The nanobody (VHH) studied here covers a largely helical face of a YlxR domain-containing protein from Actinomycetes. Two helical stretches present a mix of charged, polar and nonpolar side chains, with a proline-containing loop alongside.

Target sequence: MRTCLGCRERDSRSDLVRLVAIGPATVVVDERRSAPGRGGWLHPRQTCLELALRRGAVARALRLQPPVDTSAVVSRMAELVGAQHRPAGSER

Starting nanobody: QVQLVESGGGLVRTGGSLRLSCAASGSISRFLFFKWYRQAPGLQREWIATIWINGIVNYASSVEGRFTGSRENEETVYLYLNNLEPEDTAVYYCEVLEYQYYKPYWGQGTQVTVSS

Here is the predicted structure of the unmutated complex.
């Protein structure tokens, strides 16, 4: 079980996306959940991504100083959200 | 600082089509996503589409199949409105989330009016 950085609800690791830093200011999705170091966890939902970003939770969880490049995370999340074919508002 | 300008609204008959555009300008030129909303008089603002940084588009069920979003470039997106009905009458708004500090910015909206 892990806590989502967006909605703050606990869920299974298999239902969450792991985020890791690959440098002092870059965050990516850890597809294999095997990368060393600190990780953050996020539901693959647009609302959770927005909450986590706007609250600074991604940078804070990974101990990074803003600004942080999250474009790779956002691109991957778009693919994951699209694969579910759900409206963004229904994921609350 | 960012300014958003929506355009392309107008008056159209039932069954017609429009193309809306949203153009961002200012000192910030990169955005994580563009979102389209609409608000009819007396109703809550309704999310209708998200156009992500990589060009993927997600739609609300109320417009899926009739509306198509696309990304022209990093600062401009379109929303194609097809098979319009009177219930689609609303002010259409664009919102962006800027890349660096995730600040949201909103446009002033463009009016779409669908007559019978």
């Amino acid at each position: 079980m892990r806590t989502c950085l967006g909605c703050r609800e606990r869920d299974s690791r298999s239902d969450l996306v792991r985020l890791v830093a690959i440098g002092p200011a870059t965050v990516v999705v850890d597809e294999r959940r095997s990368a060393p170091g600190r990780g953050g966890w996020l539901h693959p939902r647009q609302t959770c991504l927005e909450l986590a970003l706007r609250r600074g939770a991604v940078a804070r969880a990974l101990r990074l100083q803003p600004p942080v490049d999250t474009s790779a995370v956002v691109s991957r999340m778009a693919e994951l959200v699209g694969a579910q074919h759900r409206p963004a508002g229904s994921e609350r | 600082q960012v300014q958003l300008v929506e355009s392309g609204g107008g008056l159209v008959r039932t069954g017609g089509s429009l193309r809306l555009s949203c153009a961002a300008s200012g000192s910030i030129s990169r955005f994580l996503f563009f979102k389209w909303y609409r608000q009819a008089p007396g109703l809550q603002r309704e999310w209708i589409a998200t156009i992500w940084i990589n060009g993927i588009v997600n739609y609300a069920s109320s417009v899926e199949g009739r509306f198509t979003g696309s990304r022209e470039n990093e600062e401009t997106v379109y929303l194609y409105l097809n098979n319009l009905e009177p219930e689609d009458t609303a002010v259409y708004y664009c919102e962006v989330l800027e890349y660096q500090y995730y600040k949201p910015y909103w446009g002033q909206g463009t009016q779409v009016t669908v007559s019978s």

Numbering runs sequentially along each chain, not by an antibody scheme, and every replacement is in the nanobody. All structures and effects on binding are computed, not measured.

At the outset, CDR1 meets target E50 and V74, CDR2 spans target Q46 and the helix around V74, and CDR3 reaches target L53, R54 and the P67–T70 loop. Each design is made from and compared with the current lead, initially the starting nanobody.

## Design 1: W52L, Y102V

With W52L and Y102V, the nanobody is predicted to bind far worse. In the lead, CDR2's W52 rests against target Q46, L49, V74, M77, A78 and V81, while CDR3's Y102 touches target L53 and hydrogen-bonds to T70 and the V68 backbone. The variant has no reliable placement. Smaller aliphatic groups may cover too little surface, and valine cannot supply those bonds.

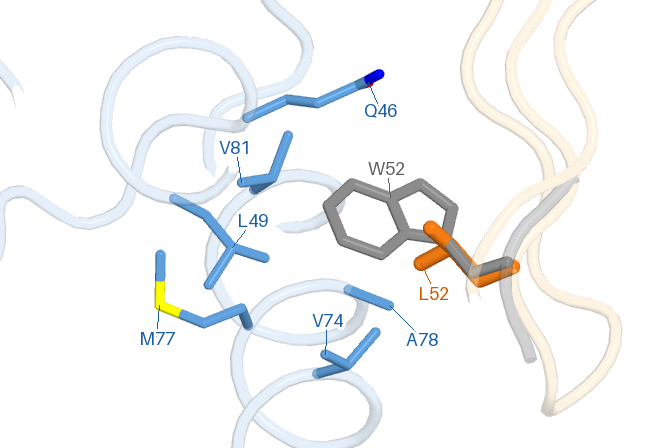
W52L overlaid on the earlier pose near target L49, V74 and A78, with old side chains gray, new ones orange and target residues blue. Here and below, any dashes link polar atoms that lie close in one sampled model; the text goes by what most predictions agree on, which may be fewer bonds.

## Design 2: K35N, W52Y, I53Y

Combining K35N, W52Y and I53Y is computed to be strongly unfavorable. Asparagine cannot keep the salt bridge from CDR1's K35 to target E50, tyrosine offers less ring surface than W52, and the other tyrosine adds bulk where I53 meets target V74 and S75. With the binding geometry uncertain, any of these could be responsible.

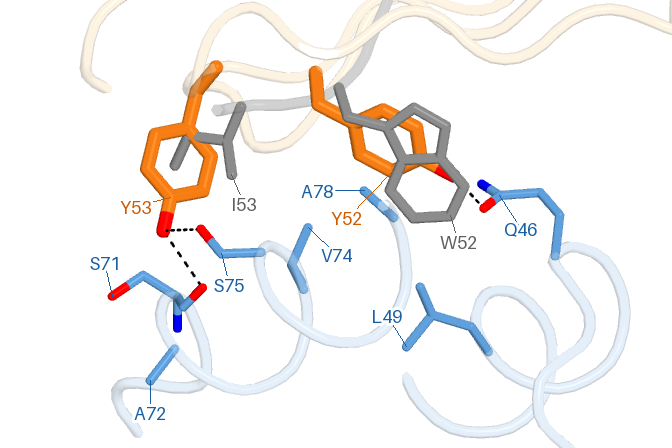
W52Y and I53Y near target L49, V74, S75 and A78.

## Design 3: L97E, Y102R

The L97E, Y102R variant is expected to be a much weaker binder. Charges replace CDR3 side chains that lay against target R54 and L53, respectively. Glutamate might pair with R54, but target E50 could repel it, and arginine may suit the nonpolar L53 poorly. No dependable complex emerges to test these ideas.

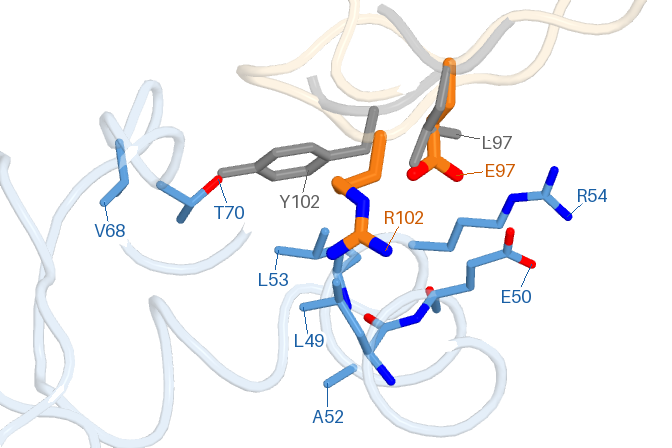
Y102R and L97E overlaid on the earlier pose near target E50, L53 and R54.

## Design 4: R30N, N58L, L97D

R30N, N58L and L97D together are predicted to bind worse. Position 30 loses its faint contact with target S71, while L58 settles against target Q46 and V81. D97 forms a salt bridge with target R54 but sits near the like-charged E50. Nanobody F33 gains nonpolar contacts, yet I53 leaves target V74 and N54 leaves S75. The losses apparently outweigh the gains.

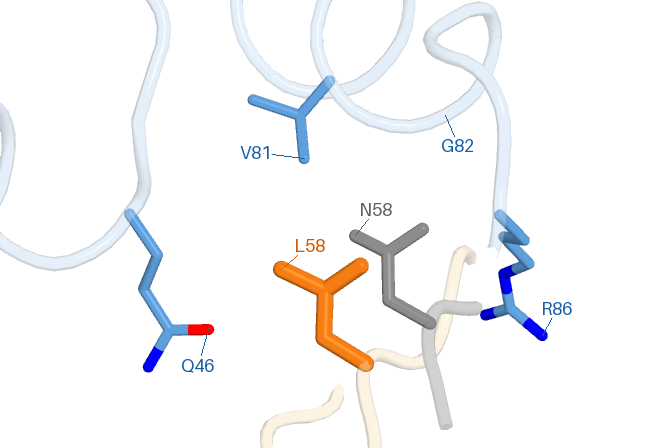
N58L beside target Q46, V81 and G82.

## Design 5: L32K

L32K alone is computed to be highly unfavorable. This CDR1 leucine lies against target V74, and with lysine there the nanobody finds no convincing position. A plausible cause is the cost of taking a charge out of water and setting it against a nonpolar surface.

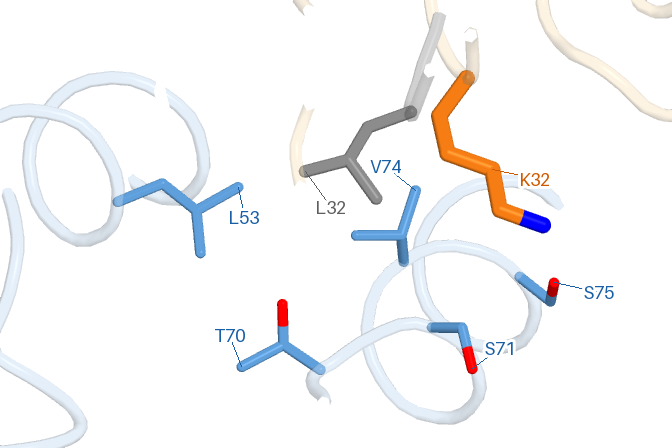
L32K near target L53, S71 and V74.

## Design 6: N58S, L97M, P104S

N58S, L97M and P104S yield what is expected to be a stronger binder. In CDR3, flexible M97 keeps the contact with target R54 and also reaches L53, while S104 hydrogen-bonds to R54, which proline merely leaned on. S58 only grazes target V81, much as asparagine did. The CDR3 changes offer the likelier explanation, though neither is tested alone. This becomes the current lead.

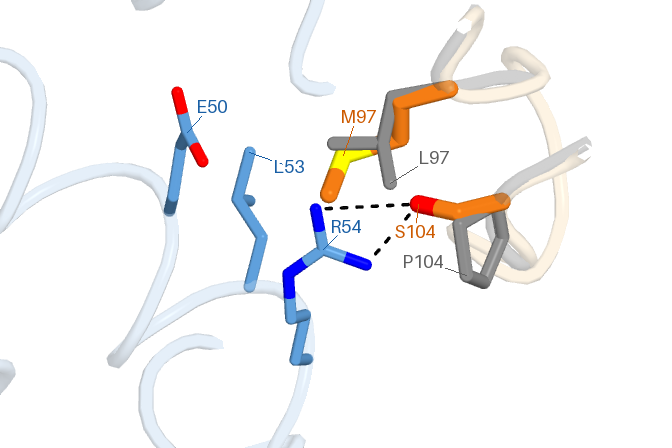
L97M and P104S beside target E50, L53 and R54.

## Design 7: I53N, K103R

Adding I53N and K103R is predicted to improve binding. N53 retains isoleucine's contact with target V74 and S75, and its amide adds hydrogen bonds to the S75 side chain and the backbone of S71 and S75. Nanobody L32 now reaches target S71, and Y99 engages D69 more closely. Position 103 has no lasting target contact before or after, which suggests, without proving, that N53 drives the gain. Both replacements join the current lead.

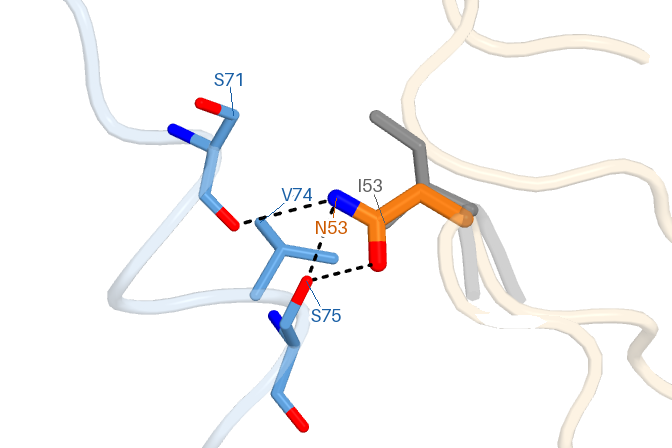
I53N beside target S71, V74 and S75.

## Design 8: I56N, Y99R

The pairing of I56N with Y99R is expected to bind much more weakly. CDR2's I56 had covered target A78 and E79, and CDR3's Y99 had lain along D69 and S71, hydrogen-bonding to D69. Neither newcomer holds a contact, despite arginine's potential attraction to D69. The nanobody shifts, separating its W52 from target M77 and loosening N54 from S75.

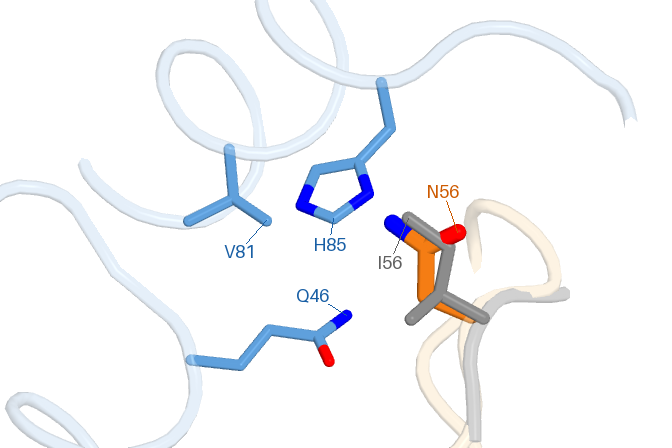
I56N, with the old binder overlaid on the new pose, near target Q46, V81 and H85.

## Design 9: Y99N

Y99N by itself is predicted to bind about as well as the current lead, which is retained. Asparagine gives up the contacts with target D69 and S71 and only brushes V68, while nanobody W52 loses target M77. Tyrosine's hydrogen bond thus seems dispensable, perhaps because water can replace it.

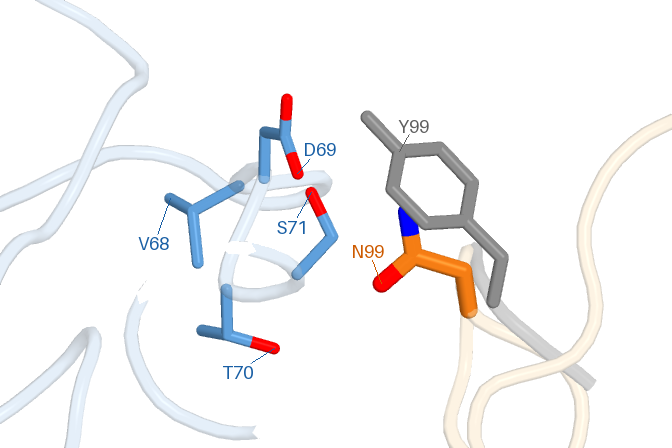
Y99N near target V68, D69 and S71.

## Design 10: F33Y, N53K

F33Y with N53K is computed to be very unfavorable. The first adds a hydroxyl to a CDR1 ring resting on target E50. The second puts a long, charged chain where a compact amide bonded to target S71 and S75. Lysine looks the harsher change, but the complex is too uncertain to assign blame.

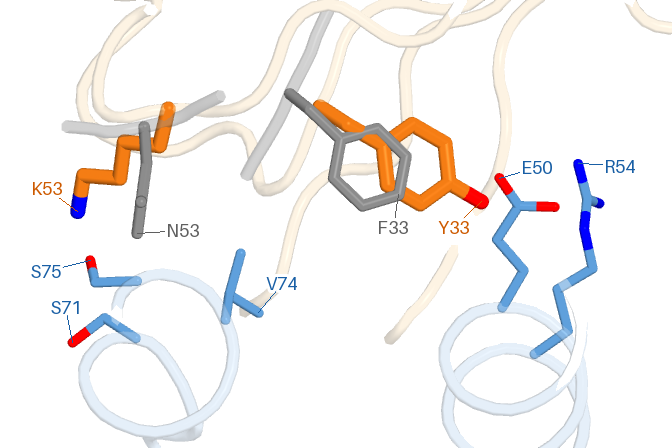
N53K and F33Y near target E50, S71, V74 and S75.

## Design 11: W52T, N53Y, S104K

A much weaker binder is expected from W52T, N53Y and S104K. Threonine cannot span the patch around target L49, V74 and A78, tyrosine replaces the amide at target S75, and lysine substitutes a like charge for the hydrogen bond to target R54. These are possible causes only, as no trustworthy arrangement is found.

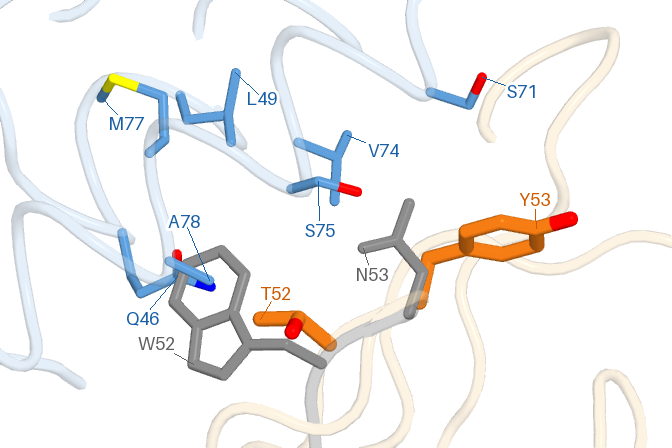
W52T and N53Y near target L49, V74, S75 and A78.

## Design 12: W52Q, S104D

With W52Q and S104D, predicted binding is far worse. Aspartate could in principle pair with target R54, serine's former partner, but glutamine strips the broad ring from the nonpolar patch. The complex is again poorly defined, as with every W52 replacement so far, though each has accompanied other changes.

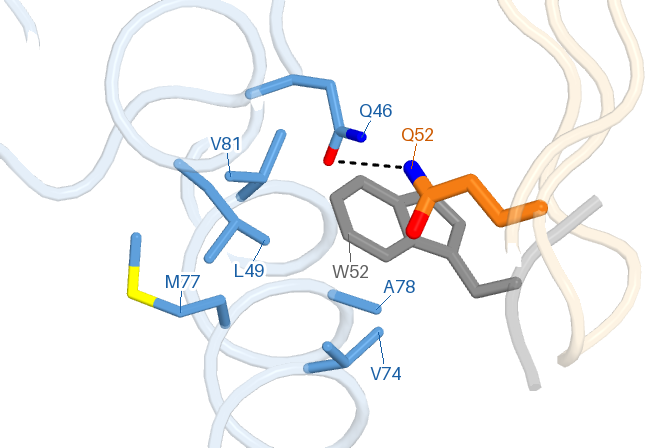
W52Q near target L49, V74, M77 and A78.

## Design 13: L32Y, T50A

L32Y plus T50A is computed to be markedly unfavorable. Tyrosine may be too large for leucine's place against target S71 and V74, and alanine lacks the hydroxyl with which CDR2's T50 bonds to target Q46. No credible binding mode remains, and the two effects cannot be separated.

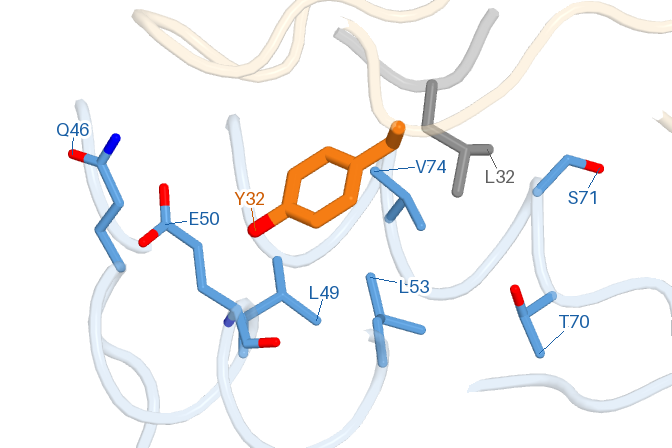
L32Y near target L53, S71 and V74.

## Design 14: L32H, W52T, N53L

The design carrying L32H, W52T and N53L is predicted to bind much worse. All three positions touch target V74 in the lead. Histidine adds polarity, threonine removes surface, and leucine forfeits the amide's hydrogen bonds. The placement is unresolved, plausibly because so much changes around one target residue.

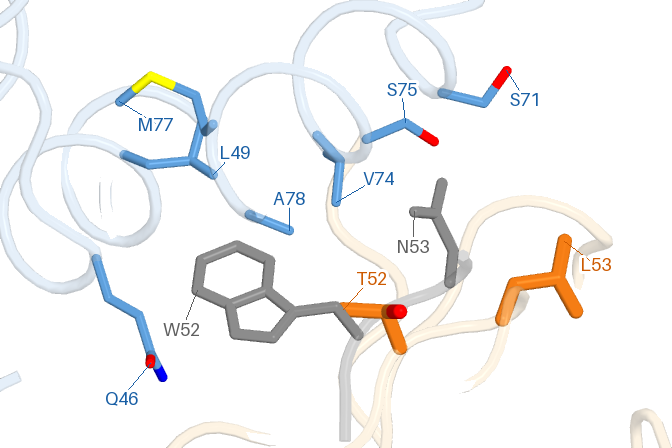
W52T and N53L overlaid on the earlier pose near target S71, V74 and S75.

## Design 15: N53S

N53S on its own is expected to make a far weaker binder. Serine loses the hydrogen bonds to target S71 and S75 and scarcely reaches V74 or S75. Nanobody L32 and Y99 also leave target S71, and Y101 leaves P67, despite a new salt bridge from nanobody E64 to target R86. Serine seems too short to provide either asparagine's bonds or isoleucine's surface.

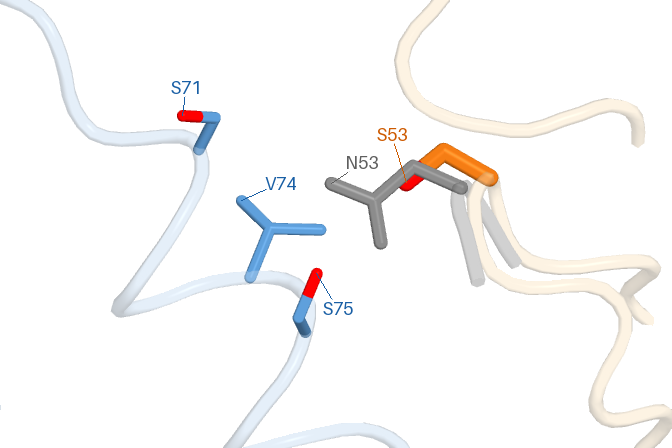
N53S beside target S71, V74 and S75.

## Design 16: R30S, K35R, S104Y

Together, R30S, K35R and S104Y are computed to be strongly unfavorable. In the current lead, CDR1's R30 forms a salt bridge with target D69 and a hydrogen bond with S71, and serine keeps neither. R35 preserves the bridge to target E50 but not lysine's snug fit. Y104 bonds to target E50 instead of R54 and lies against both, while nanobody E95 loses its bridge to R54. Disrupted charge pairing may explain the result.

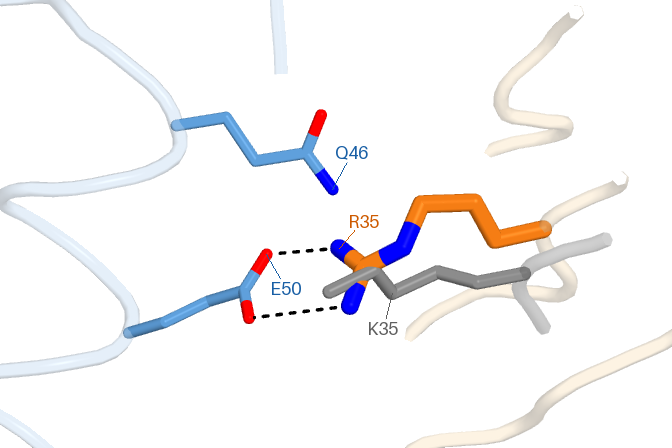
K35R beside target Q46 and E50.

## Design 17: Y99K, Y101E

Y99K and Y101E are predicted to bind far worse. Neither charged residue keeps hold of the target loop, and the nanobody adopts a different orientation. Because Y99N was tolerated, suspicion falls on the added charges or on losing the Y101 ring from target P67, since proline pairs well with aromatic faces.

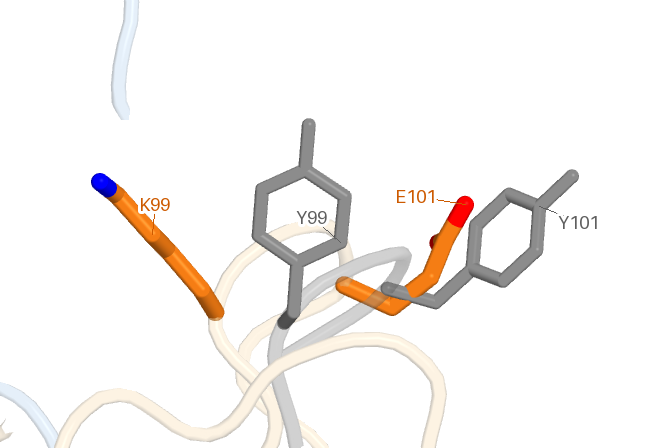
Y99K and Y101E, with the old binder overlaid on the new pose and no target residue near enough to draw.

## Design 18: Y102H

Y102H is expected to give a stronger binder. Histidine keeps the contact with target L53 and the hydrogen bond to T70, while trading a bond to the V68 backbone for one to the L53 backbone. Neighboring nanobody Y101 now also reaches target P66. The smaller polar ring seems to fit better between helix and loop, and this design becomes the current lead.

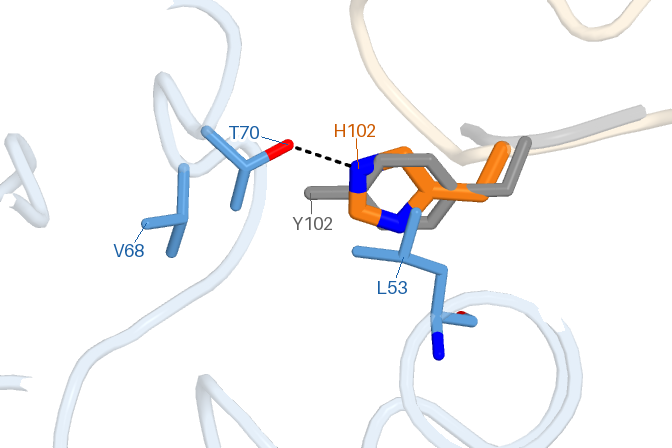
Y102H beside target L53, V68 and T70.

## What the target asks of a binder

Design 18 is the best overall, carrying I53N, N58S, L97M, Y102H, K103R and P104S. It is predicted to bind far better than the starting nanobody, with a confidently modelled interface.

Final nanobody: QVQLVESGGGLVRTGGSLRLSCAASGSISRFLFFKWYRQAPGLQREWIATIWNNGIVSYASSVEGRFTGSRENEETVYLYLNNLEPEDTAVYYCEVMEYQYHRSYWGQGTQVTVSS

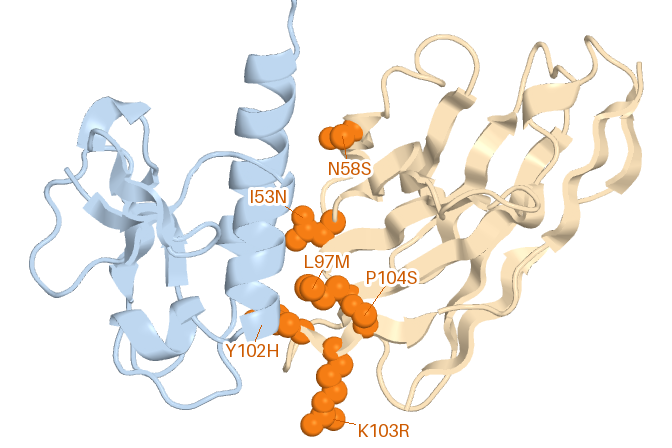
The final complex, with the target pale blue, the nanobody pale orange and side chains that differ from the start as orange spheres.

The predictions favor nonpolar cover around target L49, V74 and A78, supplied by nanobody L32, W52 and I56. They favor an amide at nanobody position 53 that reaches target S71 and S75, and histidine at 102 linking target L53 and T70. Single replacements support the choices at 32, 53 and 102, and suggest that position 99 can do without its ring.

The remaining preferences rest on combined changes. Around target L53 and R54, they point to flexible, uncharged methionine at nanobody position 97 and small, polar serine at 104. The best design also keeps K35 paired with target E50, T50 bonded to Q46, and an aromatic ring at 101 against the target's prolines.

The predictions argue against a charge at nanobody position 32, shortening 53 to serine and, less directly, shrinking W52. They also caution against adding charges to the target-facing CDR3 positions: even with target R54 and D69 nearby, every design that does so is predicted to bind worse.